# Designing an antibody Fv against Shewanella TusB

The target was the sulfur relay protein TusB from Shewanella.

Target sequence: MILHHFQTSLCSDNAFTAALPLIANEDYLLLSSDALYGLLNPTVQSKLVGYAVYVLAQDCEALGLTEKLSDYTALDYAGFVQLTLKSDKVITW

Starting Fv, numbered sequentially along each chain: VH: EVQLVESGGGLVKPGGSLKLSCAASGFKSSSPPESWVRQSPEKRLEWVATIEQGGDNTYYPDSVKGRFTISRDNAKNTLYLQMSSLRSDDTAIYYCTRDDVSIFIMLYWGQGTILTVSS VL: DIVVTQSPKFMSTSAGDRVSITCKARQDIKVLLNWYQQKPGQSPKLLIYRASNRATGVPDRFTGSGSGTDFTLTISSVQSEDVADYFCQQDRSDKYTFGAGTKLELK

Here is the predicted structure of the unmutated complex.
Amino acid sequence: MILHHFQTSLCSDNAFTAALPLIANEDYLLLSSDALYGLLNPTVQSKLVGYAVYVLAQDCEALGLTEKLSDYTALDYAGFVQLTLKSDKVITW
Amino acid sequence: EVQLVESGGGLVKPGGSLKLSCAASGFKSSSPPESWVRQSPEKRLEWVATIEQGGDNTYYPDSVKGRFTISRDNAKNTLYLQMSSLRSDDTAIYYCTRDDVSIFIMLYWGQGTILTVSS
Amino acid sequence: DIVVTQSPKFMSTSAGDRVSITCKARQDIKVLLNWYQQKPGQSPKLLIYRASNRATGVPDRFTGSGSGTDFTLTISSVQSEDVADYFCQQDRSDKYTFGAGTKLELK
């Protein structure tokens, strides 16, 4: 299992769409910082069906997105560390 | 304060069906991974289902795959296990569990509900 | 499935004794092994996670060690409230498996 970490804006569907074929179904996605805004986009939401998607709780709170993203599992920093330990490697996009 | 309460266990004949429920309360996290784990009369623990991401991802061992379906109702904060084609070796206490997202492990366990499969 | 084998199945000891329970995985699971305690009439409770980390509220007399395939839970001075069943569990894979359990009793 590989952890895919997205930290930058997903406002271009091309960048995110290009990354998805490289993500296996058993892999995990973690979105933080500016990447979180992409989860408000219905096109992005539809492409993520079937993937395990996690959000960083501190970033959701700082951006006022906690309620809007309540359907996603929100990790604190300790949970991020545990997810990293469980993964075989981490890819930052 | 945090609480998981299972219900719906009972006596069922082989080949029958039953649906278990688990009501959650007092949790702050909105969508942590949730599981069902059963304990046989011999006290052996077996994981039987996991659901993640508000119902989008489900996992099962080969022993129950195709017979059991985990689901949840996010509005009711309730986890379900639909069981069909039941066998005598499905007799167990069924626990619902919820991961703690800081350690990624089944930290919260309900009290269990008993399923007995007998003719 | 990743088989984990737990021993002993049964242990009778005296208060204050040091006891150890072993868990062996058939393949390398890194440190992805957890220990649960189940007291009579109760649900399992997380005791040790990721081989060596005590869960919140777990007394210092409980220690976990090991990596790879060989893991040990040690109770340095058994107390009466430690009478329970103990289970190891691997989560190296999404298909979790448990050891068969160890029943600890006091003489």

All structures here were computed, and every gain, loss or lack of change is likewise a prediction rather than a measurement.

## Target D88, K86 and the S70–D76 loop

Step 1 replaced K with H at position 30 of VL, where the lysine formed a salt bridge with target D88. Predicted affinity was much lower than for the starting design, which remained the running best. The complex could not be modelled reliably. Histidine is shorter and mostly uncharged, so it probably could not maintain the pairing.

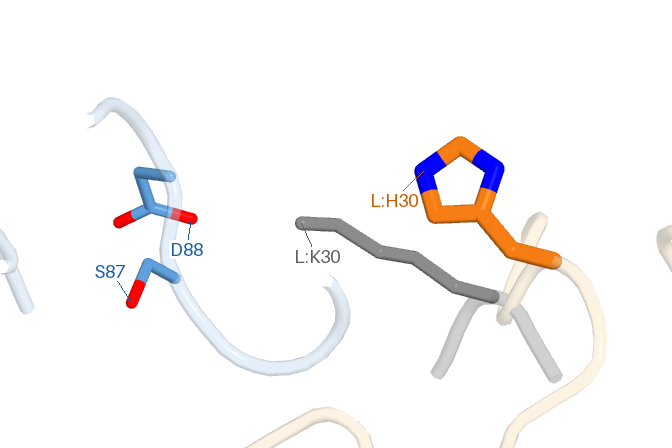
K to H at VL position 30 near target S87 and D88, with the old side chain gray, the new one orange and target residues blue. Each close-up shows one of several predicted models, with close polar atoms joined by dashes; some don't hold up in repeat predictions, and the text doesn't count them.

Step 2 tried Q to Y at position 53 of VH. The glutamine lay against target A52 and V53, and hydrogen-bonded to T73 and the V53 backbone. The modelled interaction got weaker, and the binding mode became uncertain. A rigid ring may have been unable to reproduce those polar contacts.

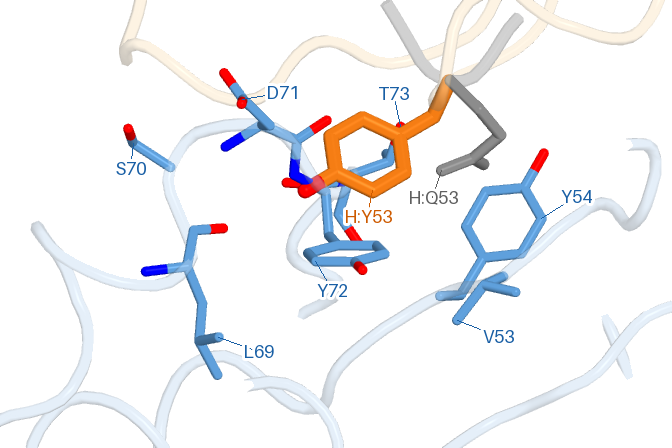
Q to Y at VH position 53, overlaid on the earlier pose, near target V53, D71 and T73.

Step 3 was S to Y at position 30 of VH, whose serine touched target S70 and hydrogen-bonded to its backbone. This was predicted to be neutral and was not kept. The tyrosine rested on target A57 and A74 instead, perhaps trading a hydrogen bond for packing of similar value.

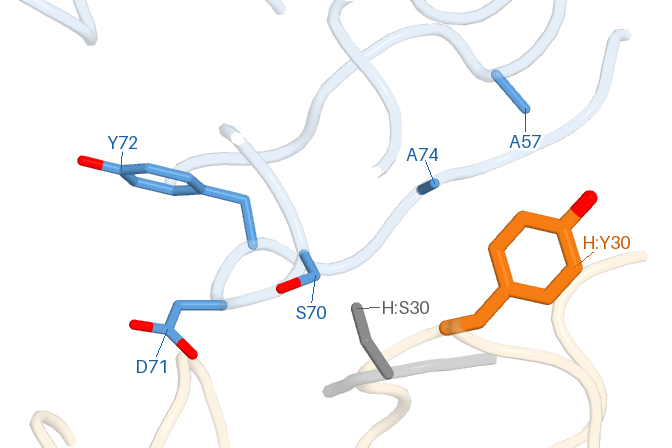
S to Y at VH position 30, with target A57, S70 and A74.

Step 4 made the replacement S to R at position 102 of VH. The serine hydrogen-bonded to target D76, and its backbone bonded to that of G79. The replacement was predicted to weaken binding, and no dependable pose emerged. Although arginine can pair with aspartate, it was probably too long for a site so near the target backbone.

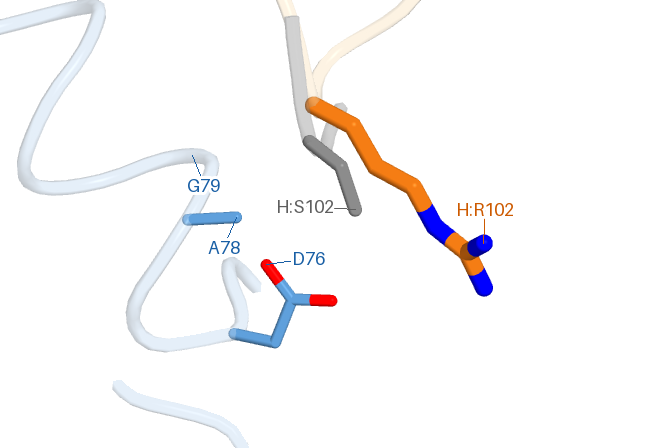
S to R at VH position 102, with target D76, A78 and G79.

In step 5, L became Y at position 32 of VL, where leucine sat against target K86. Predicted affinity fell sharply. Without a trustworthy pose, one can only suspect that the larger, more polar ring fitted poorly there.

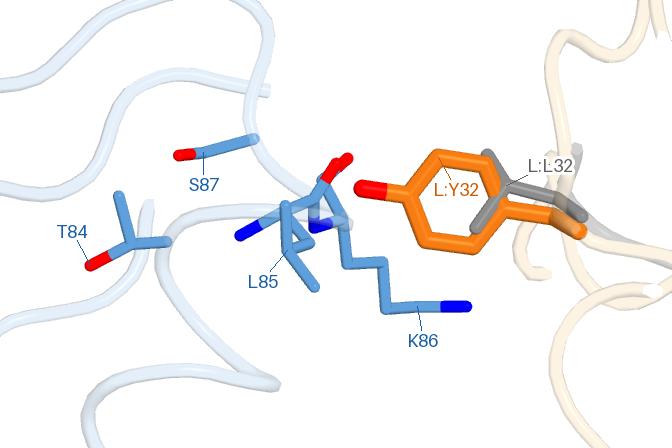
L to Y at VL position 32, overlaid on the earlier pose, beside target L85 and K86.

Step 6 introduced G to E at position 54 of VH, which only grazed target D71. This was predicted to be strongly deleterious, and the placement of the Fv was uncertain. Glutamate may have crowded the loop, restricted its backbone or repelled D71.

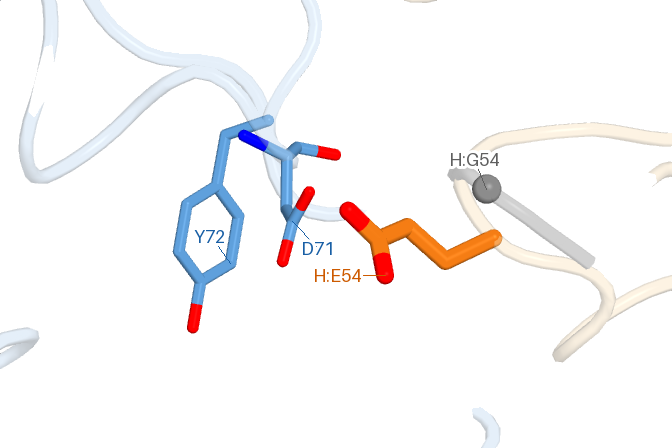
G to E at VH position 54, overlaid on the earlier pose, near target D71 and Y72.

Step 7 changed S to F at position 31 of VH. The serine hydrogen-bonded to the backbones of target S70 and D71, touched Y72, and bonded to T73 through its own backbone. The modelled interaction weakened. Phenylalanine found no consistent contact, and hydrogen bonds from VH N57 to target Y51 and from VL D91 to target K86 disappeared. Its bulk probably displaced the Fv.

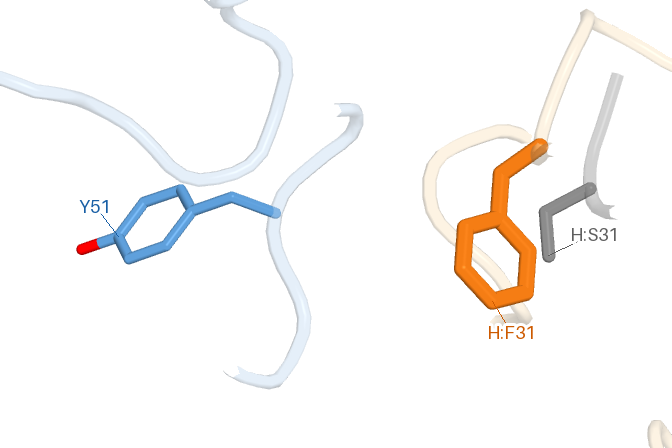
S to F at VH position 31, with the old binder overlaid on the new pose and target Y51 drawn.

Step 8 tested S to F at position 102 of VH, again replacing the partner of target D76 and G79. Predicted affinity was far lower, with no reliable pose. Together with step 4, this suggested that the site needed a small polar residue.

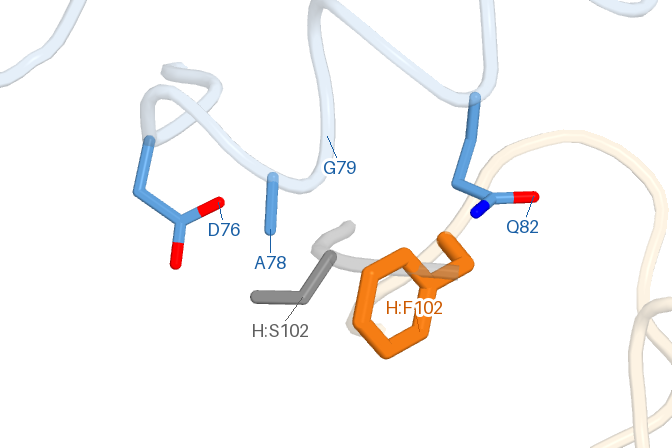
S to F at VH position 102, with target D76, G79 and Q82.

## Target G50–Y54 and the surface around L75

Step 9 was N to K at position 57 of VH, where asparagine hydrogen-bonded to the backbone of target Y51. The modelled interaction got much stronger, making this the running best. Lysine lay along target G50, Y51 and A52 and hydrogen-bonded to N25. Elsewhere, VH G55 gained a backbone bond with target G50, VH F104 reached target Q82, and VL L32 reached target L85. The added nonpolar contact and closer overall seating probably explained the gain.

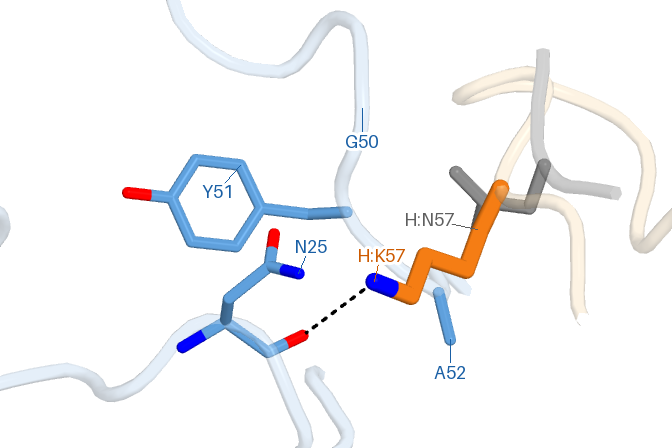
N to K at VH position 57, with target N25, G50, Y51 and A52.

Step 10 replaced F with L at position 104 of VH, which nestled against target Y54, L75, Q82 and L83. The replacement was predicted to strengthen binding and joined VH K57 in the running best. Leucine kept the same partners, while VL R50 gained contact with target L85. A smaller, flexible hydrophobic group may have let the surfaces settle together.

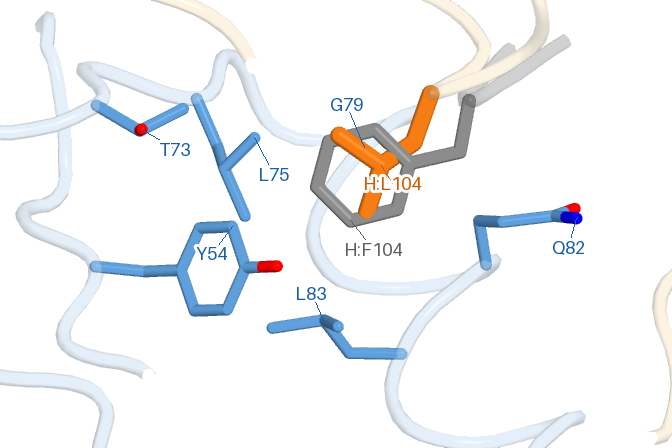
F to L at VH position 104, among target Y54, L75, Q82 and L83.

Step 11 tried P to I at position 32 of VH, which had only marginal contact with target T73. Predicted affinity hardly moved, so proline stayed. Isoleucine was equally peripheral. Gains at VH S31 and K57 may have offset contacts lost by VH E52, VL R50 and VL D94.

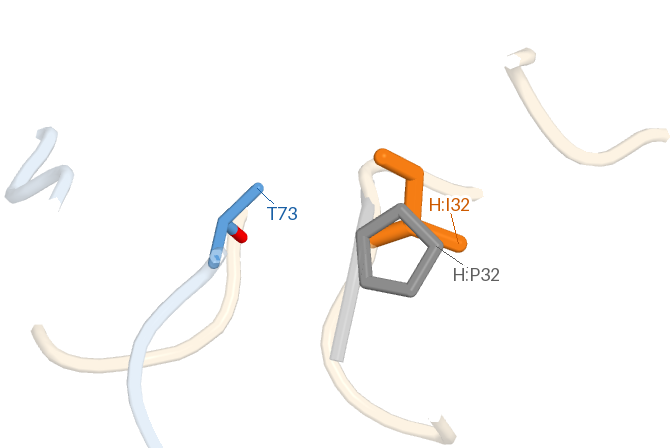
P to I at VH position 32, near target T73.

Step 12 changed K to V at position 57 of VH, where lysine bonded to target N25 and covered G50 to A52. The effect was predicted to be neutral, and lysine was retained. Valine lost the N25 bond but preserved the packing, while the salt bridge to target K86 shifted from VL D94 to VL D91. Packing therefore seemed more important than charge to the gain in step 9.

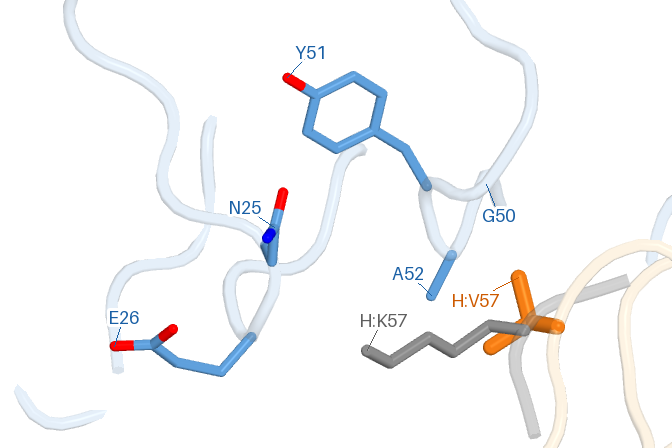
K to V at VH position 57, with target N25, G50, Y51 and A52.

Step 13 was S to T at position 31 of VH. In the running best, this serine bonded to the target S70 backbone and, through its own backbone, to T73. The modelled interaction was about as strong as before, and serine stayed. Threonine kept only the T73 bond, suggesting that small size mattered more here than the S70 contact.

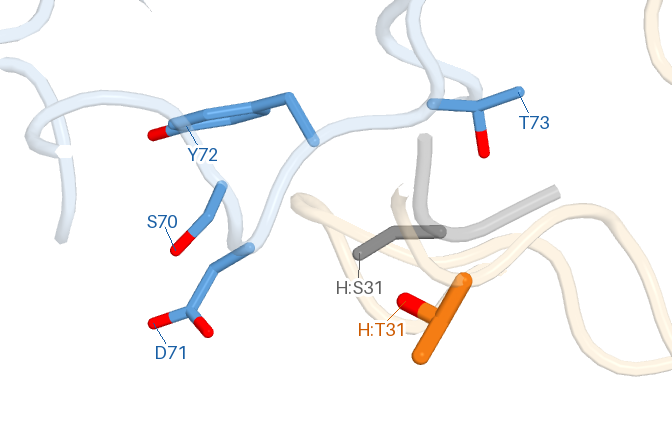
S to T at VH position 31, beside target S70 to T73.

Step 14 introduced L to W at position 104 of VH, where leucine contacted target Y54, L75, Q82 and L83. This was predicted to be deleterious. Of those partners tryptophan retained only Q82, and contacts made by VH E52 and VL R50 were lost. With leucine ahead of phenylalanine too, the patch appeared to have limited room.

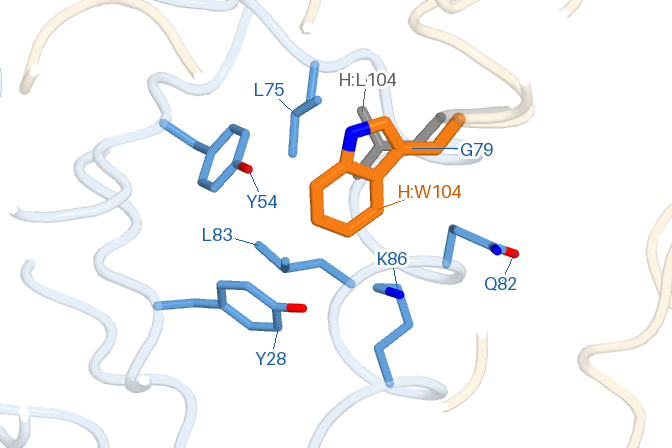
L to W at VH position 104, with target Y54, L75, Q82 and L83.

## CDR-H2 and CDR-L2

Step 15 made the replacement K to R at position 57 of VH, where lysine reached target N25 across G50 to A52. Predicted affinity rose, and this became the running best. Arginine preserved that packing, extended it to target N25 and E26, and hydrogen-bonded to their backbones. VH P33 also met target Y54. The broad guanidinium group probably engaged this loop more fully than lysine could.

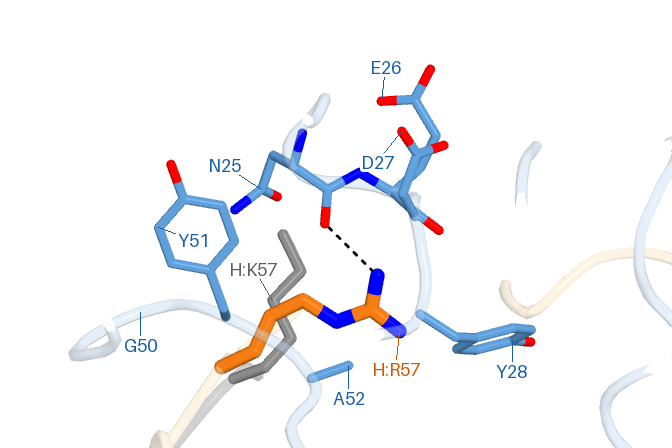
K to R at VH position 57, with target N25, E26 and G50 to A52.

Step 16 tested Q to E at position 53 of VH, which by then only brushed target V53, D71, Y72 and T73. The replacement was predicted to weaken binding greatly. Glutamate also made little contact, and VH R57 lost its packing against target N25 and E26. Direct contacts hardly explained so large a drop, though a negative charge near target D71 may have contributed.

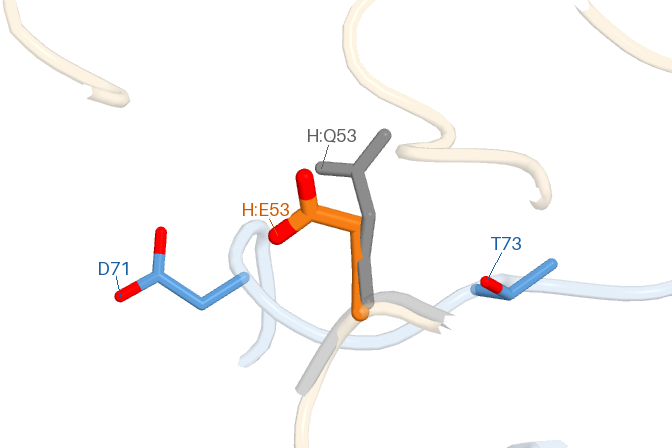
Q to E at VH position 53, near target D71 and T73.

Step 17 changed R to M at position 50 of VL, where arginine hydrogen-bonded to target Q82 and leaned on L85. The modelled interaction got weaker. Methionine kept the L85 contact but not the Q82 bond, a plausible cause, although VH E52 and R57 also lost some packing.

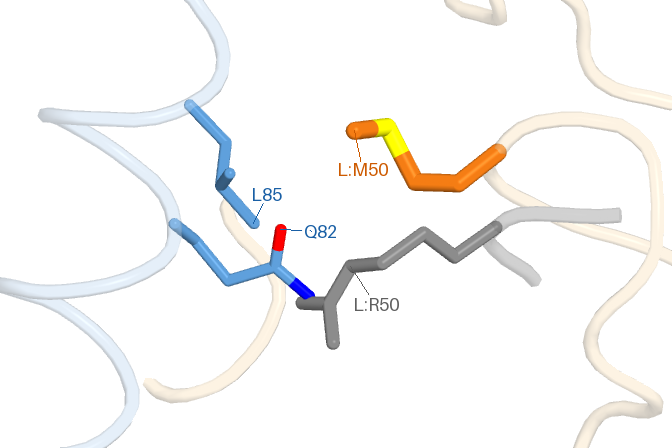
R to M at VL position 50, with target Q82 and L85.

## The overall interface

The best design came from step 15 and carried N to R at position 57 and F to L at position 104, both in VH. Its predicted affinity was far higher than that of the starting design, and its interface was modelled with confidence.

Final sequence: VH: EVQLVESGGGLVKPGGSLKLSCAASGFKSSSPPESWVRQSPEKRLEWVATIEQGGDRTYYPDSVKGRFTISRDNAKNTLYLQMSSLRSDDTAIYYCTRDDVSILIMLYWGQGTILTVSS VL: DIVVTQSPKFMSTSAGDRVSITCKARQDIKVLLNWYQQKPGQSPKLLIYRASNRATGVPDRFTGSGSGTDFTLTISSVQSEDVADYFCQQDRSDKYTFGAGTKLELK

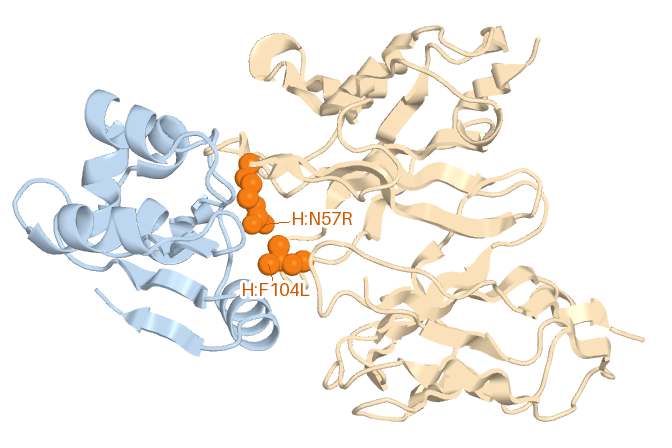
The final complex, with the target pale blue, the Fv pale orange and the side chains that differ from the start as orange spheres.

The predictions favored a side chain at VH 57 that covered target G50 to A52, best of all arginine, which also reached the N25 and E26 backbone. At VH 104 they favored a medium-sized aliphatic residue against target L75, Q82 and L83. Around target Q82 to D88, they supported keeping lysine at VL 30, leucine at VL 32 and arginine at VL 50. VL R92 and D94 supplied salt bridges to target D88 and K86, but were never varied.

Along target S70 to G79, the predictions favored small or uncharged polar residues: serine or threonine at VH 31, glutamine at VH 53, glycine at VH 54 and serine at VH 102. VH 30 and 32 tolerated the replacements tried. The choices to avoid, by these estimates, were acidic side chains near target D71, arginine at VH 102, and aromatic rings at VH 31, 53, 102 and 104 or at VL 32.